# Mutating a minibinder against a RelE/ParE family toxin

The starting design was an 89-residue minibinder with four helices and a short strand, modelled against a type II toxin-antitoxin system RelE/ParE family toxin from the Vibrio harveyi group. All structures and effects on binding described here were computed, and none was measured in a laboratory.

Target sequence: MENQKYQLAFDEAFVKDLKKLQKQQAKLIINYLKGVAQLNDAKSRGKAMRYSKVGLWRYRVGDYRIICDIQENNMLVLVLAVGHRSSIYI

Starting binder sequence: DEEEEEDEDDESFFKKYFKNIKVLPSNGGEYVLKRLKDRDELEKFKREVYREIKELERRIANGEDTDEAQVQLRVAKRIYIVLKKKLAQ

The predicted pose of the binder on its target:
């Protein structure tokens, strides 16, 4: 059991995104997010989205972009979506 | 452990990696918005999200940062739908 600073939660839409990826890529993304949840400040990585007043944050894992809601008052990292850097067809 | 060896069983794979992680209903926008209790704040945020959606759509149409913009647009649209519902209540 890890001593996490943040609780990590996944939105069902993010889970659907993950299931479309190769397992190796999904594993890398999940492990990255677990690492974010162990940080003293989840916002020390990634970048704020333009309407970041509500805690929306974006992270990069390889060619993937991940959108999270960082709720500091609840010590929660809620993962909302992931997409490939070049999603032309998608 | 260079190579992934457990890549076939979707159910087992996600069970393993999700056991310590709560999976929430496809209402991510609602969870984002729980912190906004004031109707004035919700209305202001709704306008901000609308402007962002329009900007993201312009970027995509112009071929600017389309990969990042598309991910952001999906999230922004989901949040906007929830904002409309909350403000209609």
């Amino acid at each position: 059991m890890e001593n996490q600073k943040y609780q990590l939660a996944f939105d069902e839409a993010f889970v659907k995104d993950l299931k479309k990826l190769q397992k190796q890529q999904a594993k890398l993304i999940i492990n990255y997010l677990k690492g974010v949840a162990q940080l003293n400040d989840a916002k020390s990585r990634g970048k704020a989205m333009r309407y970041s007043k509500v805690g929306l944050w974006r992270y990069r894992v390889g060619d993937y972009r991940i959108i999270c809601d960082i709720q500091e008052n609840n010590m929660l990292v809620l993962v909302l979506a992931v997409g490939h850097r070049s999603s032309i067809y998608i | 452990d260079e190579e992934e060896e457990e890549d076939e069983d979707d159910e087992s794979f996600f069970k393993k990696y999700f056991k310590n992680i709560k999976v929430l209903p496809s209402n991510g926008g609602e969870y984002v918005l729980k912190r906004l209790k004031d109707r004035d704040e919700l209305e202001k945020f709704k306008r901000e999200v609308y402007r962002e959606i329009k900007e993201l759509e312009r970027r995509i149409a112009n071929g600017e940062d389309t990969d990042e913009a598309q991910v952001q647009l999906r999230v922004a649209k989901r949040i906007y739908i929830v904002l409309k519902k909350k403000l209609a209540q």

Binder helix 1 laid the aromatic residues F13, F14, Y17 and F18 on a target surface that included L18, A26 and I30. The binder strand paired with the backbone of target F10 and E12 through K22 and L24. Helix 2 sat by target V54 and D69, helix 3 passed target R50 and Y51, and helix 4 ran across target I67 toward G83 and R85.

Each variant was made from the best design so far, called the template, and compared with it. Mutations always refer to the binder.

## K44T/R78Y

Predicted affinity decreased with K44T/R78Y. In the template, K44 lay near the like charge of target K53, and R78 hydrogen-bonded to the backbone of target L80. The variant could not be placed reliably on the target, so its contacts offered no explanation, and neither mutation could be blamed alone.

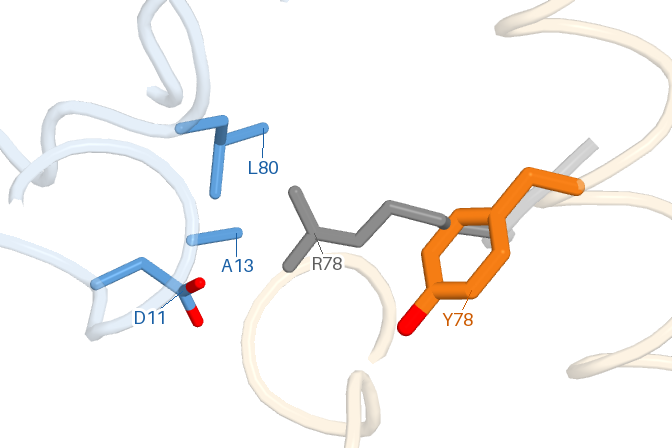
R78Y near target D11, A13 and L80, with the variant laid onto the template's pose, the old side chain gray, the new one orange and target residues blue. Each close-up shows one of several predicted models, with close polar atoms joined by dashes; some don't hold up in repeat predictions, and the text doesn't count them.

## Y31D/E55F

The pair Y31D/E55F greatly increased predicted affinity and became the template. In helix 2, Y31 had rested on target L78 and bonded through its backbone to target Q71. D31 also hydrogen-bonded to Q71, but brought a negative charge close to target D69. In helix 3, E55 had only grazed target R50, and F55 found no lasting partner.

These local changes did not explain so large a gain. Elsewhere, binder T66 gained contact with target R85 and S86, binder D67 met target G83, and binder R59 no longer sat near the like charge of target R50. The binder may have settled better as a whole, though the credit could not be divided between the mutations.

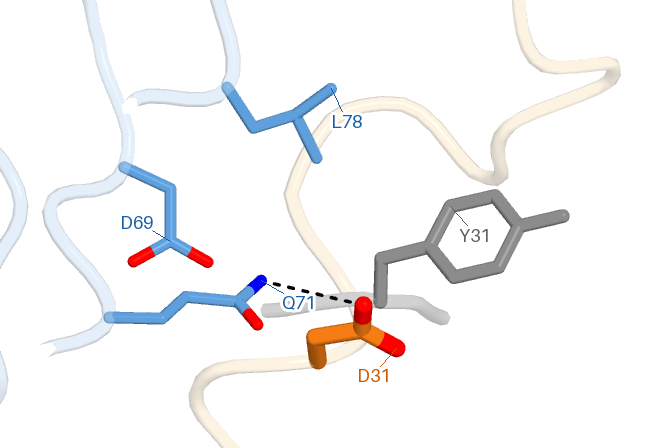
Y31D beside target D69, Q71 and L78.

## D10Q/V71I

D10Q/V71I caused a large decrease in predicted affinity. In helix 1, D10 had formed a salt bridge with target K23, whereas neutral Q10 hydrogen-bonded to the backbone of target K19. In helix 4, I71 kept valine's contacts with target A81, V82 and G83 and also reached I67. The lost charge pair, crowding by the larger isoleucine, or both may have been responsible.

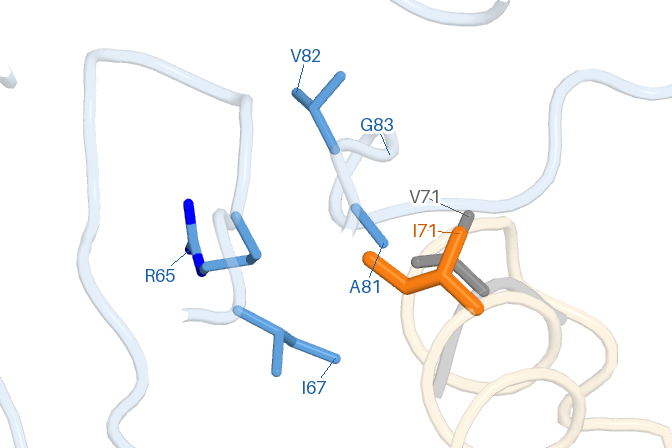
V71I among target R65, I67, A81, V82 and G83.

## K22I

Predicted affinity fell sharply with K22I. In the binder strand, K22 had paired backbone to backbone with target F10, but the variant yielded no trustworthy model of the complex. Isoleucine can make the same backbone bonds and usually suits strands, so the known contact did not account for the loss.

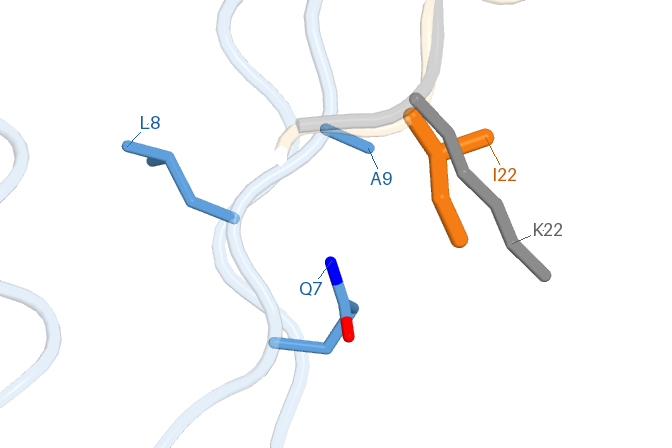
K22I alongside target Q7, L8 and A9.

## R35V

R35V strongly decreased predicted affinity. From helix 2, arginine had hydrogen-bonded to the backbone of target V54 and formed a salt bridge with target D69. Valine simply lay against V54, and binder D31 also lost its bond to target Q71. This site probably needed arginine's long reach and charged, hydrogen-donating tip.

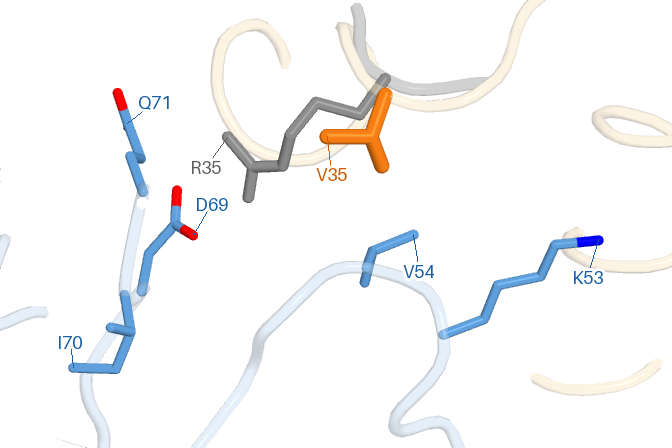
R35V with target V54, D69 and Q71.

## E6Q/R74Q

With E6Q/R74Q, predicted affinity decreased steeply. The loop residue E6 had only brushed target K23, and Q6 made no consistent contact. In helix 4, the salt bridge from R74 to target D17 became a hydrogen bond from Q74, and the binder shifted on the target. Losing that charge pair was the likelier cause, although R74Q was not tested alone.

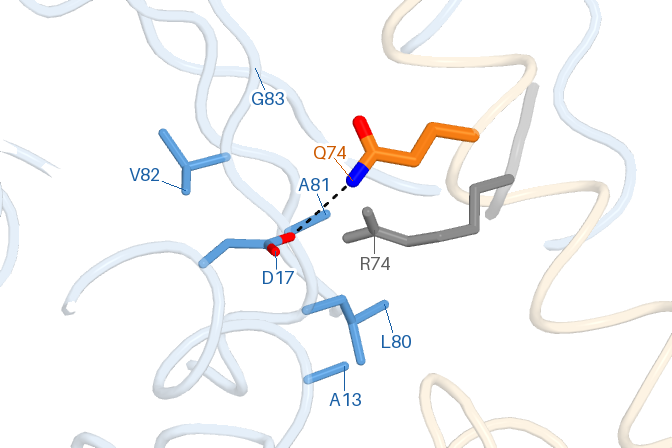
R74Q near target A13, D17 and V82.

## V32I/R35V

A large decrease in predicted affinity followed V32I/R35V. In helix 2, V32 had touched target V54 and L56, while I32 touched V54, D69 and L80. V35 again lacked arginine's polar bonds. Because R35V was very costly by itself, this variant showed only that isoleucine failed to rescue it.

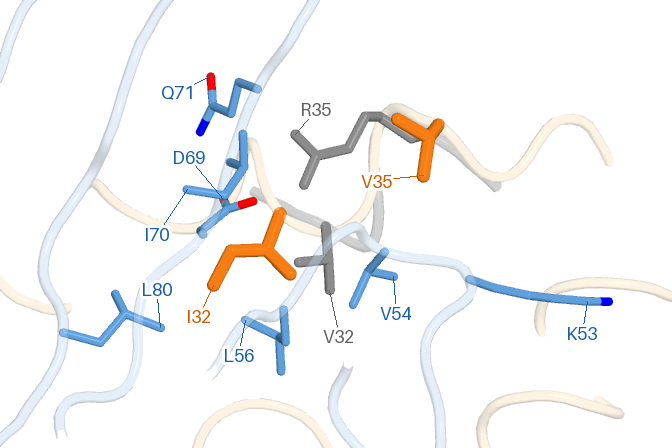
V32I and R35V with target V54, L56, D69 and L80.

## T66V

T66V decreased predicted affinity. In the loop before helix 4, threonine had lain against target R85 and S86, but valine met target I88 instead. Binder D67 also lost its contact with target G83 and its bond to the backbone of target H84. Threonine and valine are similar in size, which suggested that the hydroxyl helped to position this loop.

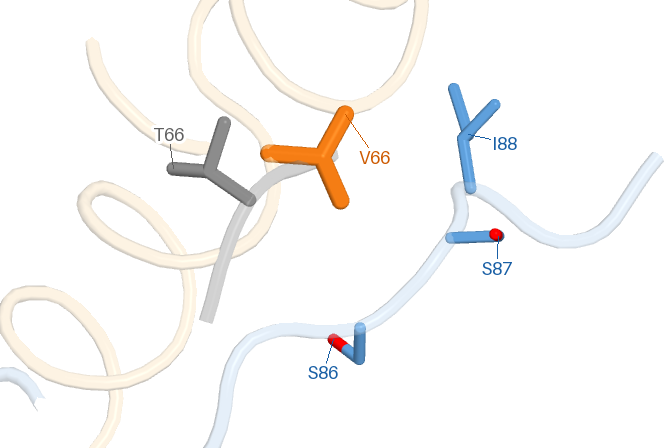
T66V near target S86, S87 and I88, with the old binder laid onto the new pose.

## E68D

Predicted affinity dropped substantially with E68D. In helix 4, E68 had formed a salt bridge with target R65 and a backbone-to-backbone bond with target H84. The shorter aspartate still touched R65, but paired its charge with target R58 and lost the H84 bond, while binder T66 left target R85 and S86. With charge unchanged, side-chain length appeared to matter.

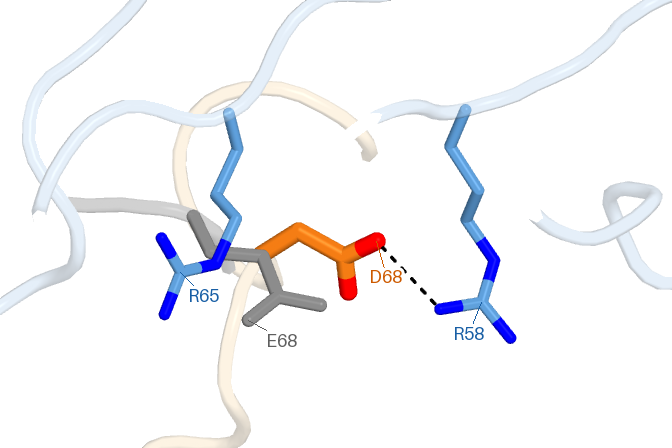
E68D with target R58 and R65, the old binder laid onto the new pose.

## E52M

The E52M variant showed a large decrease in predicted affinity. In helix 3, glutamate had both rested on target Y51 and formed a salt bridge with target R50. Methionine preserved only the Y51 contact, and helix 2 lost some packing on target V54 and L56. A nonpolar chain apparently could not replace the acid beside R50.

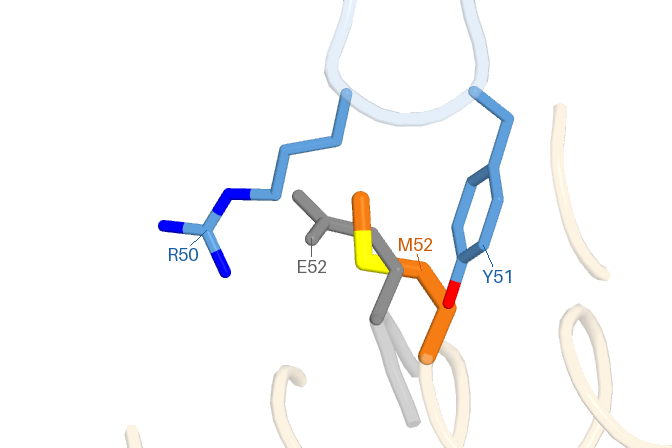
E52M beside target R50 and Y51.

## F14Y

F14Y increased predicted affinity and joined Y31D/E55F in the template. In helix 1, phenylalanine had contacted target L18, K19, A26 and I30, whereas tyrosine retained only K19. Meanwhile, binder Y17 gained contact with target I30, and binder Q72 with target M49. No hydrogen bond to the target appeared for the new hydroxyl, so the benefit may have been indirect.

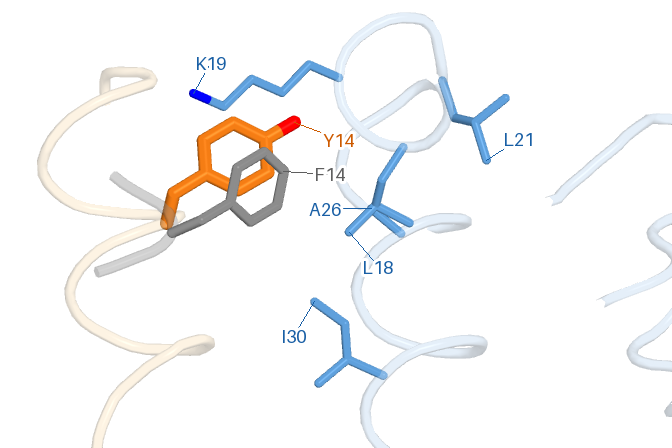
F14Y among target L18, K19, L21, A26 and I30.

## V71S

Predicted affinity decreased greatly with V71S. Valine had sat against target A81, V82 and G83, which the smaller, polar serine hardly reached. Binder D67 also lost its bond to the backbone of target H84. Position 71 probably needed enough nonpolar bulk to seat helix 4 on this target strand.

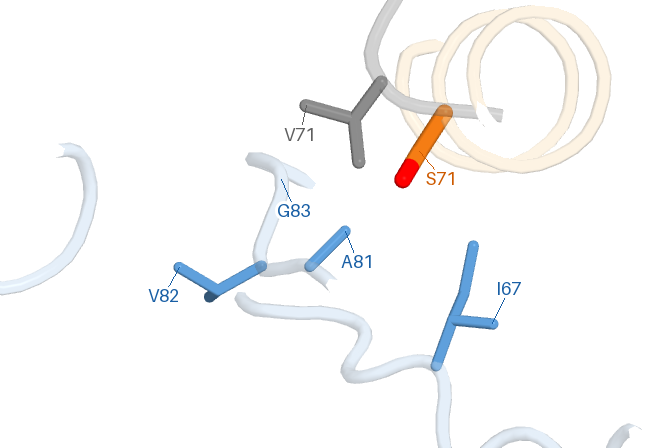
V71S facing target I67, A81, V82 and G83.

## E48F/V71L

Combining E48F with V71L sharply decreased predicted affinity. In helix 3, E48 had scarcely met target Y51, while F48 lay against both R50 and Y51, and binder V49 lost its Y51 contact. L71 added target R65 and I67 to valine's partners. Either larger side chain may have disturbed the fit despite making new contacts.

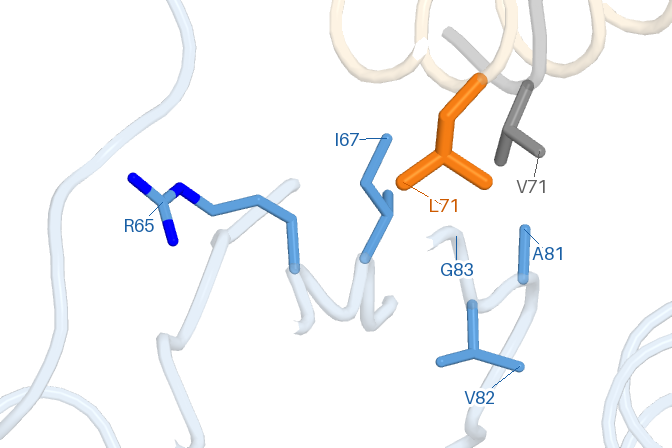
V71L among target R65, I67, A81, V82 and G83.

## Q72E

Q72E brought a steep decrease in predicted affinity. In helix 4, glutamine had nestled against target M49 and I67. Glutamate kept M49, lost I67 and formed a salt bridge with target R58, while binder T66 lost target R85 and S86. The new ion pair may not have repaid the cost of placing a charge beside nonpolar residues and disturbing the loop.

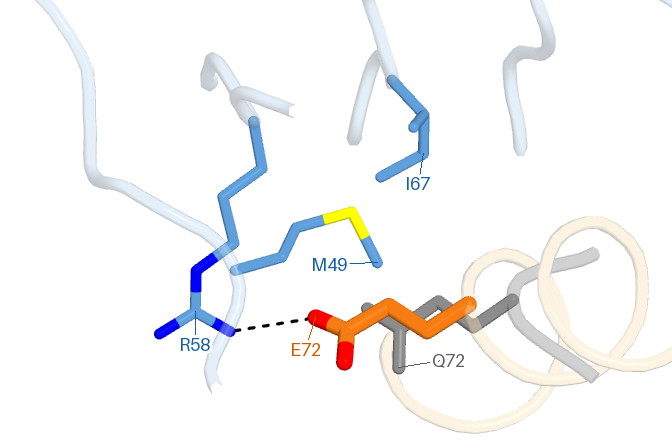
Q72E with target M49, R58 and I67.

## E48F/D67G

Predicted affinity fell far below the template's with E48F/D67G. F48 again covered target R50 and Y51, and binder V49 again lost Y51. In helix 4, D67 had touched target G83 and H84 and bonded to the H84 backbone, whereas glycine made a backbone bond with target R85. Glycine's flexibility could have loosened the helix, but its effect was not separable from that of E48F.

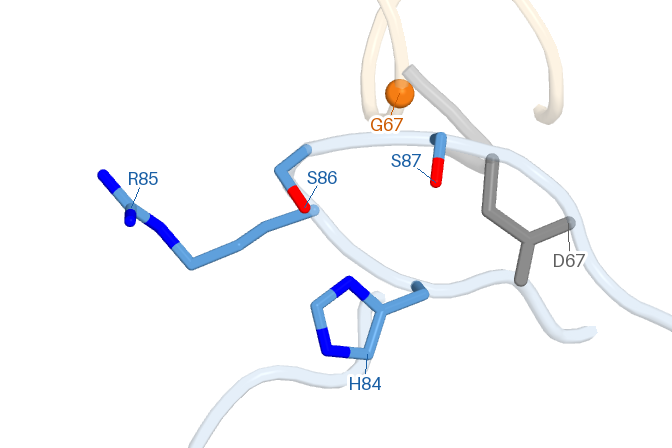
D67G near target H84, R85, S86 and S87, with the old binder laid onto the new pose.

## E48F/Q72E

E48F/Q72E greatly decreased predicted affinity. F48 reached target R50 and Y51 as before, E72 again traded target I67 for a salt bridge with R58, and binder T66 lost target R85 and S86. Q72E had been very costly alone, and the added aromatic contact did not make up for it.

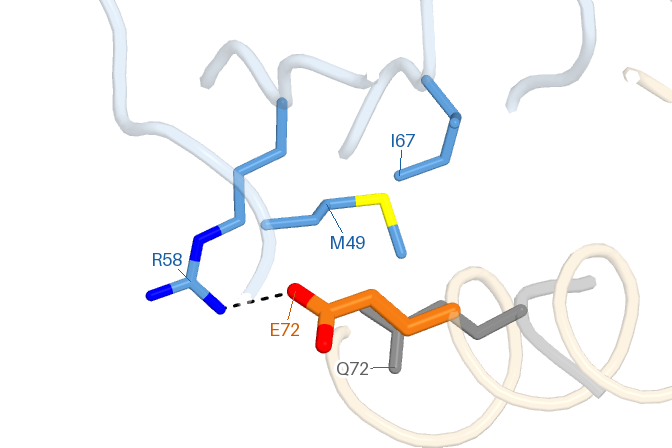
Q72E in the double mutant, beside target M49, R58 and I67.

## The final design: F14Y/Y31D/E55F

The best design carried F14Y/Y31D/E55F. Its predicted affinity was far above that of the starting design, and its interface was modelled with confidence, with F55 now resting on target R50.

Final binder sequence: DEEEEEDEDDESFYKKYFKNIKVLPSNGGEDVLKRLKDRDELEKFKREVYREIKFLERRIANGEDTDEAQVQLRVAKRIYIVLKKKLAQ

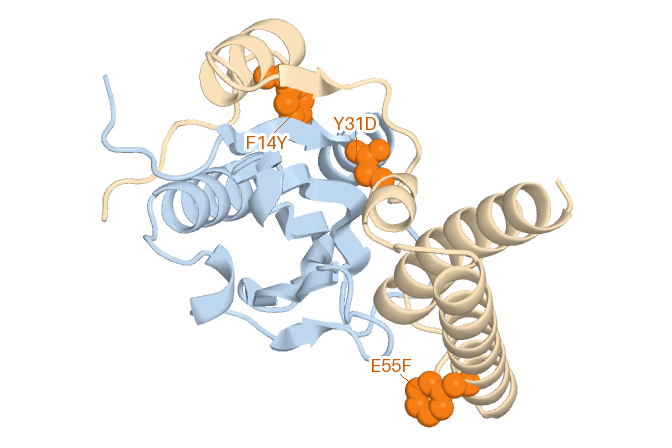
The whole final complex, with the target pale blue, the binder pale orange and the side chains changed by F14Y/Y31D/E55F as orange spheres.

## What this target wants from a binder

The modelled interface rested on aromatic residues in helix 1, strand pairing through K22 and L24, and mixed polar and nonpolar contacts from the other helices. Among the aromatics of helix 1, only position 14 was varied, and the predictions favored tyrosine over phenylalanine. They also favored D31 and F55 together.

At charged sites, the predictions favored long, complementary side chains: binder R35 by target D69, binder E52 by target R50 and binder E68 by target R65. Double mutants gave less direct support for binder D10 by target K23 and binder R74 by target D17. In and before helix 4, the preferred residues were a small polar threonine at 66, a compact nonpolar valine at 71 and a neutral glutamine at 72.

The predictions argued against removing or shortening those charged side chains, and against isoleucine at 22, serine at 71 and glutamate at 72. Larger residues at 71, phenylalanine at 48, glycine at 67 and K44T/R78Y were disfavored too, but only tested in pairs. Several variants added a contact while disturbing established ones, often along target G83 to S86, and the predictions favored keeping that fit intact.